The binder covered an exposed strand of its target, an oxidoreductase from leotiomyceta, along with the helices on either side. The strand offered backbone hydrogen bonds, and the helices offered nonpolar patches bordered by charged side chains.

Target sequence: MLKNTDAEYPPTLIFTSATAALKGSANCASFATGKFAMRALAQSLAREFGPKGIHVNHAIIDGVIDIERTAHYKFDHPEAKIKPEAIADAYWYLHTQPRTCFTNEIDMRPAVEKW

Starting minibinder, 73 residues: MVRDIVEALNERHPERYPRAAVVDENGLSDDQIVILVPPDRADEFVLERDSGRRYRFARAEDDGEDVYRLSAD

Predicted complex (target, then binder):
Amino acid sequence: MLKNTDAEYPPTLIFTSATAALKGSANCASFATGKFAMRALAQSLAREFGPKGIHVNHAIIDGVIDIERTAHYKFDHPEAKIKPEAIADAYWYLHTQPRTCFTNEIDMRPAVEKW
Amino acid sequence: MVRDIVEALNERHPERYPRAAVVDENGLSDDQIVILVPPDRADEFVLERDSGRRYRFARAEDDGEDVYRLSAD
Repeated sequence: MLKNTDAEYPPTLIFTSATAALKGSANCASFATGKFAMRALAQSLAREFGPKGIHVNHAIIDGVIDIERTAHYKFDHPEAKIKPEAIADAYWYLHTQPRTCFTNEIDMRPAVEKW
Repeated sequence: MVRDIVEALNERHPERYPRAAVVDENGLSDDQIVILVPPDRADEFVLERDSGRRYRFARAEDDGEDVYRLSAD
């Protein structure tokens, strides 16, 4: 019996931190953990739910994302901002990982970022 | 923002699952969670911890498939 590919990819939860593009609050208070505990919550959920087939990840976007809201940031280099589609490809990779290799944390930034 | 990432995900992978969605507490949160969920959890996805604490991600009726709202018990 031929099936369209079953739902072979696990439910995926990606806690997203954008250190350069976000202003104001890194707050996940609705998770009842406070704004400084989001990474710890993601780690705790990953430990608890990975064995249950749910992939929990913490993603750090360590640069400016190339979107309309960041158009006012100056560039010295044409590759100084992160393309949202590149982040999307990374998130899809996480979603399609085998259960034998769940990634728990990634840090993404432009290769040319000066720091 | 995360919504731009979710839009790119859904454009690049429209037929595998119900779409990637942003979890949004107040519609304008700076810190956001992205959920990629299978079709049988498209309306609601629940994480129930061993302690009994529940994190419920429910599709926001006003925003279609791309936004979930989080409540915690």

All structures and binding effects described here were computed rather than measured.

In the starting design, binder Q32, V34 and L36 paired their backbones with target T16, I14 and T12. On one side, the binder's first helix laid I5 and L9 against target Y91. On the other, its third strand brought L47 and R49 to target F49.

## Trial 1: E48D

Given E48D in the binder's third strand, binding was expected to be essentially unaltered. Glutamate and the shorter aspartate both only grazed target E48, F49 and K52, so there was apparently little to lose. The starting design was kept.

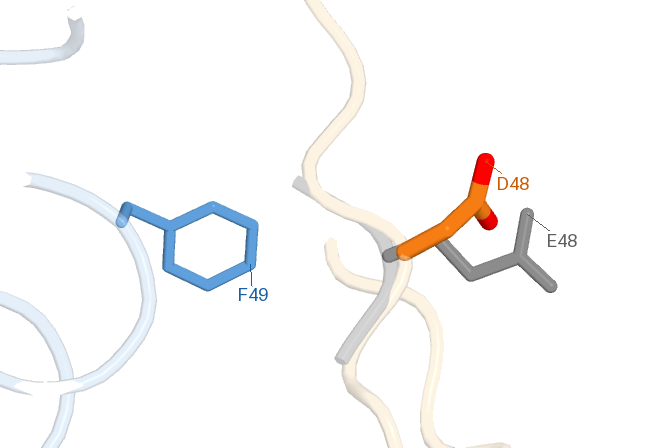
Binder E48D near target F49, with the old side chain gray, the new one orange and the target residue blue. The close-ups each come from a single predicted structure, whose polar contacts are dashed; some don't hold up in repeat predictions, and the text doesn't count them.

## Trial 2: D30L, D31E, L36F

For the variant with D30L, D31E and L36F, the predicted verdict was an improved binder. On the binder's second strand, F36 kept leucine's backbone hydrogen bond to target T12 and its packing against target T12, W92 and H95. An aromatic ring may have filled this partly aromatic site better. Binder loop positions 30 and 31 made no lasting contact before or after, while binder H13 gained a hydrogen bond to target D89. No replacement could be credited alone, and all three were carried forward.

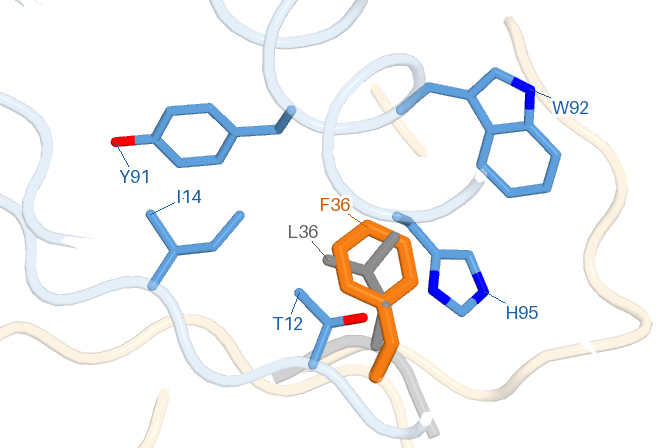
Binder L36F among target T12, I14, Y91, W92 and H95.

## Trial 3: E48D

Against the new best design so far, E48D lost on predicted affinity. Either side chain again only brushed target E48, F49 and K52. Elsewhere, binder H13 and Y17 lost their hydrogen bonds to target D89 and the backbone of target Y9. The local contacts did not explain why a previously neutral replacement now carried a cost, and it was dropped.

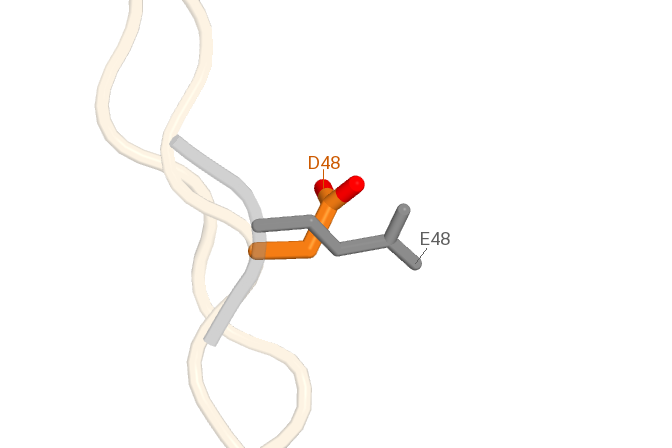
Binder E48D, with no target residue close enough to be drawn.

## Trial 4: Y17V, F36I, F45V

With Y17V, F36I and F45V, binding was expected to diminish. Binder Y17 had rested against target E8, Y9 and H95, and binder F45 against target P11; neither valine held a contact. Binder I36 kept the backbone pairing and touched target H95, but no longer packed against target T12 or W92. Smaller, branched side chains probably lacked the reach of the rings, though their separate costs were unresolved. None was retained.

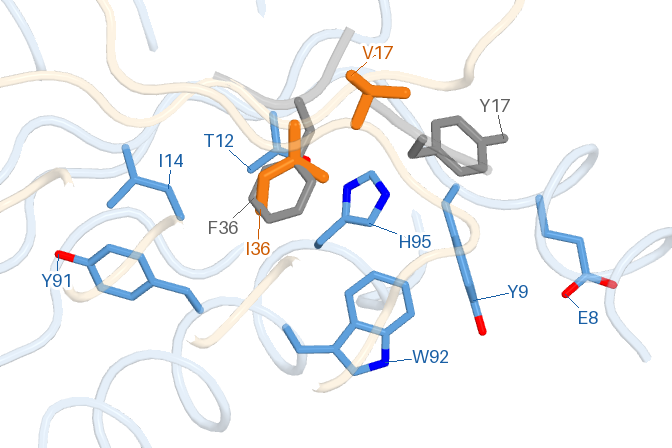
Binder F36I and Y17V with target E8, Y9, T12, W92 and H95.

## Trial 5: V2Q, I35A, L47M

The computed verdict on V2Q, I35A and L47M was an impaired binder. Binder Q2 added a hydrogen bond to target T16, and binder M47 met target L13, F49 and I54 as leucine had. Binder A35, however, scarcely reached target L13, which isoleucine had covered. That lost nonpolar contact may have contributed, as may the withdrawal of binder Y17 from target E8 and Y9. The set was discarded.

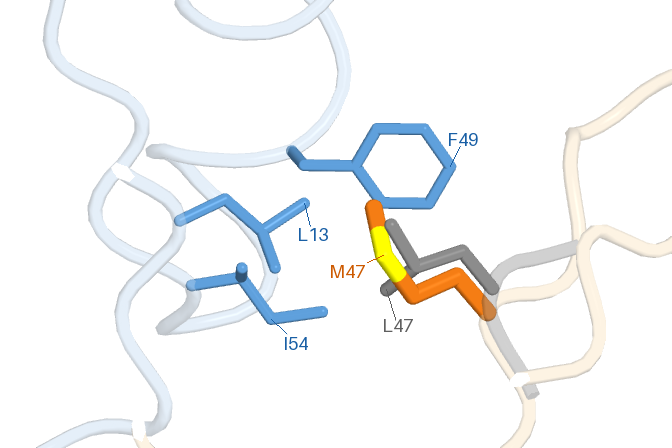
Binder L47M beside target L13, F49 and I54.

## Trial 6: E48M

The E48M variant roughly tied with the best design so far on predicted affinity. Methionine, like glutamate, only skirted target E48, F49 and K52, suggesting that charge was not essential here. Binder R16 gained packing while binder H13 and Y17 lost hydrogen bonds. Glutamate stayed.

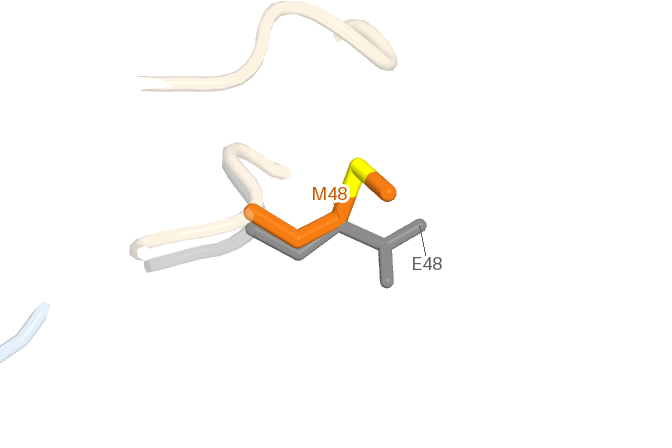
Binder E48M, with no target residue near enough to show.

## Trial 7: Q32F

Given Q32F, weaker binding was expected. This binder loop position kept its backbone hydrogen bond to target T16, and the ring added packing on the same residue. Binder Y17 meanwhile lost its hold on target E8 and Y9. Nothing at the replaced position clearly accounted for the decline, and glutamine was kept.

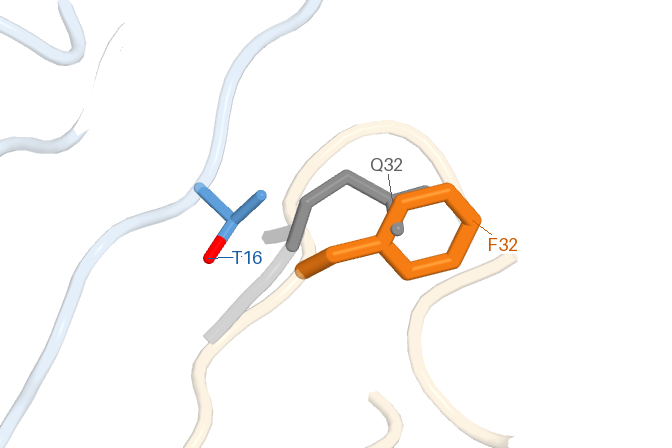
Binder Q32F beside target T16.

## Trial 8: I5V, R12P, R16A

For I5V, R12P and R16A, the predicted verdict was a greatly impaired binder. Binder R12 had packed against target E85 and formed a salt bridge with target D89. Proline did neither and, lacking a backbone amide hydrogen, may have disturbed the first helix. Binder V5 kept target Y91 but exchanged target I87 for T16, I61 and I65, while binder A16 gained contact with target W92. The causes could not be separated, and all three replacements were dropped.

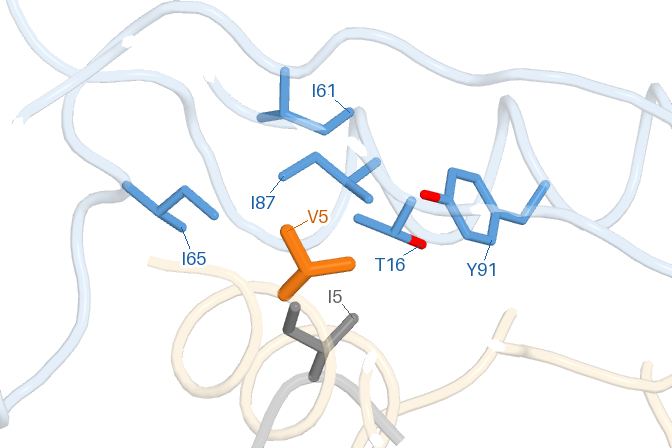
Binder I5V with target T16, I61, I65, I87 and Y91, the old binder laid onto the new pose.

## Trial 9: R12H

Against the best design so far, R12H came out about even on modelled affinity. Histidine preserved the packing against target E85 but gave up the salt bridge to target D89. That bridge therefore seemed dispensable, as ion pairs exposed to water often are. Arginine remained in place.

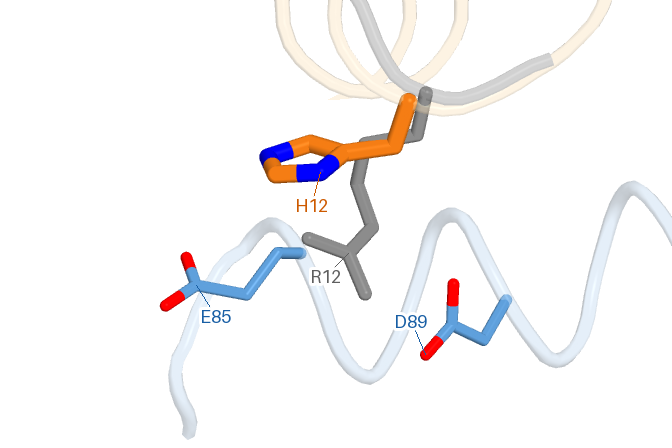
Binder R12H near target E85 and D89.

## Trial 10: R12V, L30F, E48M

With R12V, L30F and E48M, binding was expected to fall sharply. Binder F30 reached a new nonpolar patch at target A37, M38 and L41, and binder M48 made a backbone hydrogen bond to target K52. Yet binder V12 lost both target E85 and D89, and binder L9 came off target Y91. Since E48M alone had been neutral, suspicion fell on the other replacements: valine suits helices poorly, and the new ring may have been hard to accommodate. None was kept.

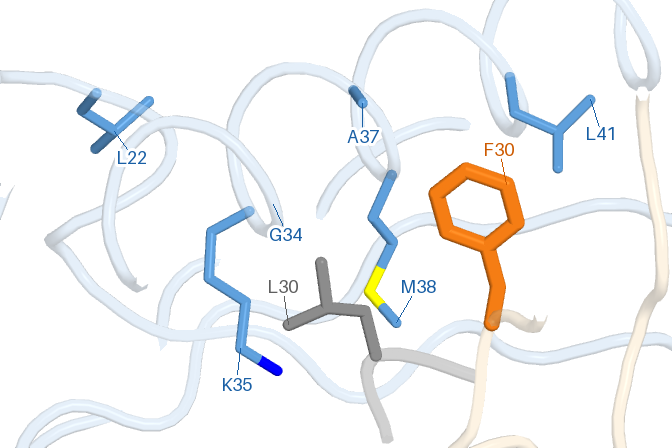
Binder L30F with target L22, A37, M38 and L41.

## Trial 11: F36H

The modelled verdict on F36H was an impaired binder. Histidine retained the backbone pairing and the packing against target T12 and H95, but lost target W92. This single replacement suggested that the site preferred a larger, nonpolar ring to a smaller, polar one. Phenylalanine stayed.

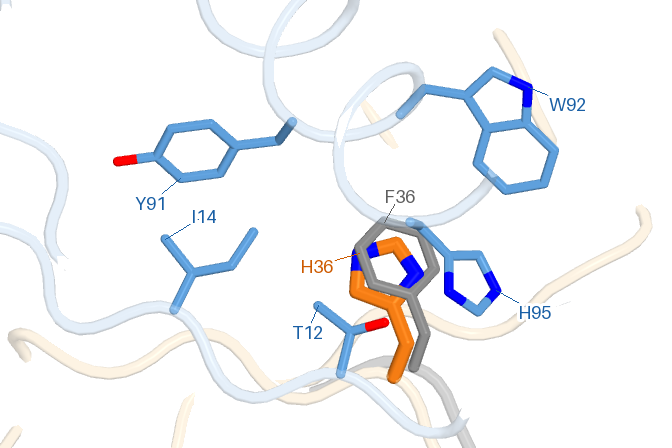
Binder F36H among target T12, I14, Y91, W92 and H95.

## Trial 12: A58R

Against the best design so far, A58R won on predicted affinity. Neither alanine nor arginine at this position in the binder's fourth strand made a lasting target contact, and binder V34 lost its packing against target Y91. The contacts thus left the gain unexplained. A58R was carried forward.

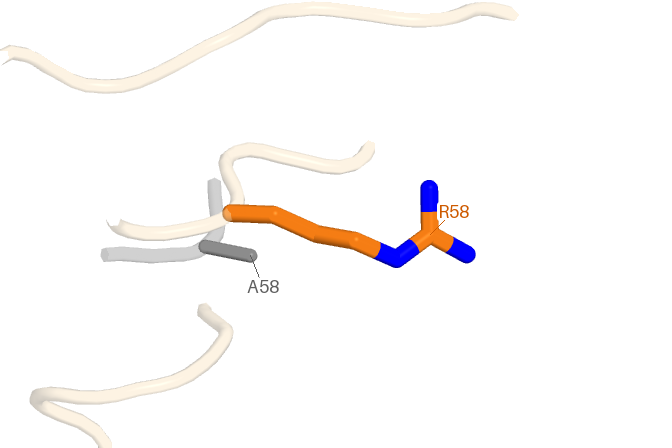
Binder A58R, with no target residue close enough to be drawn.

## Trial 13: I5L, R12L, R41H

Given I5L, R12L and R41H, much weaker binding was expected. Binder L5 kept target I87 and Y91 and added target P84. Binder L12 kept target E85 without the bridge to target D89, and binder position 41 stayed out of contact. Losing that bridge had been tolerated earlier, so the contacts poorly explained so large a decline; an altered fit of the first helix was one possibility. The set was rejected.

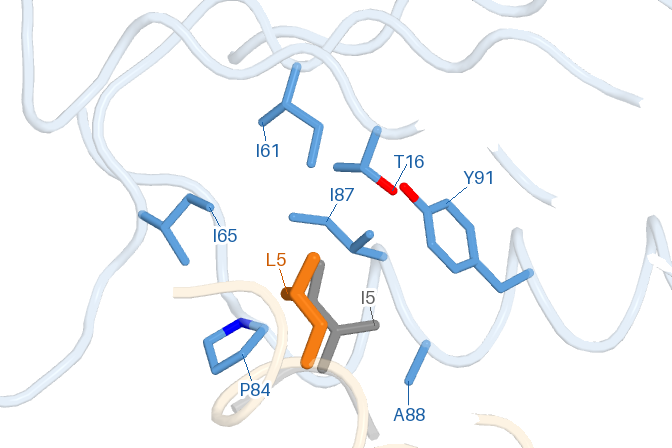
Binder I5L with target I61, I65, P84, I87 and Y91.

## Trial 14: I35K, R49N, Y55M

For I35K, R49N and Y55M, the computed verdict was a severely impaired binder. Binder K35 put a charge beside nonpolar target L13 and hardly touched it. Binder N49 still met target E48 and F49, but lacked arginine's salt bridge to target E48, hydrogen bond to target S44 and packing against target L45. Binder position 55 moved from target F31 to L13, L45 and F49, and the whole pose shifted. Several losses probably combined, and no replacement was retained.

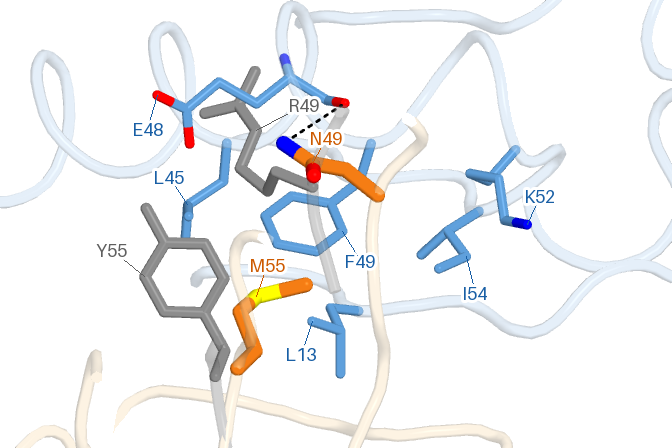
Binder R49N and Y55M with target L13, L45, E48 and F49, the old binder laid onto the new pose.

## Trial 15: R19W

The R19W variant lost to the best design so far on predicted affinity. Arginine in the binder's first strand had only brushed target W92, and tryptophan found no stable partner. Binder Y17 lost its packing against target Y9, so the bulky ring may have unsettled the neighbouring binder loop. Arginine was kept.

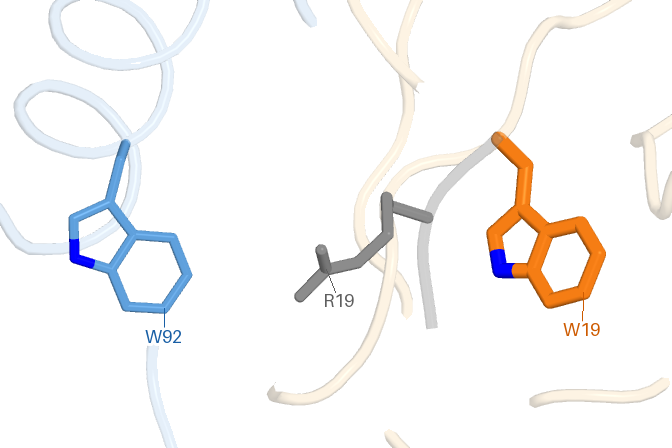
Binder R19W near target W92.

## Trial 16: D4V

With D4V, binding was expected to diminish. Valine kept aspartate's contact with target I67 and added target P84, so lost packing was no explanation. Aspartate often stabilizes the beginning of a helix, and valine may have served the binder less well there. The replacement was dropped.

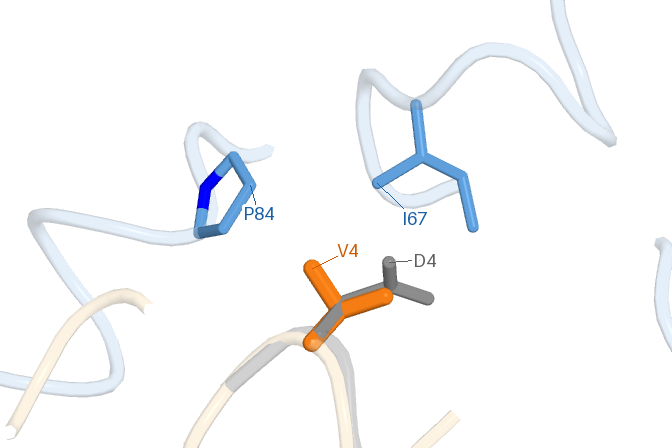
Binder D4V beside target I67 and P84.

## The resulting design

The best design overall came from trial 12 and carried D30L, D31E, L36F and A58R. Its predicted binding was far better than that of the start, and its interface was modelled with confidence.

Final sequence: MVRDIVEALNERHPERYPRAAVVDENGLSLEQIVIFVPPDRADEFVLERDSGRRYRFRRAEDDGEDVYRLSAD

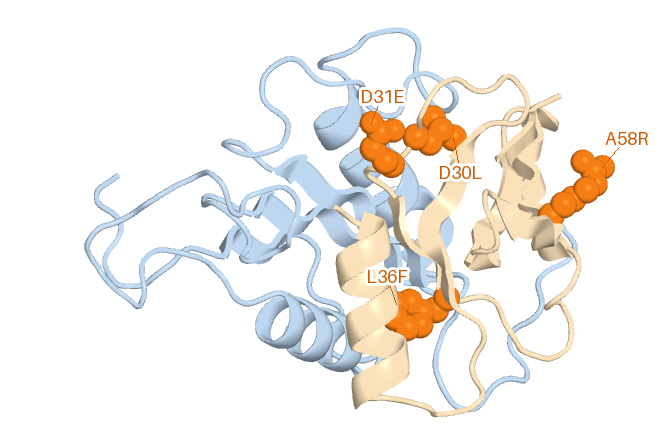
The final complex, with the target pale blue, the binder pale orange and the side chains that differ from the start as orange spheres.

The predictions favored a binder that paired its backbone at positions 32, 34 and 36 with the target strand. Alongside that pairing, they favored a nonpolar I35 on target L13 and phenylalanine at binder position 36 against target W92 and H95. On one flank, binder I5 and L9 covered target Y91, and the ring of binder Y17 reached target Y9 and H95. Binder position 12 accepted arginine or histidine beside target E85. On the other flank, binder F45 and L47 supplied nonpolar packing, while the long, charged R49 engaged target S44 and E48. Binder R58 was favored without any evident contact.

The predictions disfavored the single binder replacements F36H, Q32F, R19W and D4V, and E48D once the design had changed. They also disfavored combinations that shrank the interface rings, shortened or charged position 35, shortened position 49, or put proline, valine or leucine at position 12, although individual blame there remained uncertain. Added nonpolar contact alone did not reliably improve predicted binding.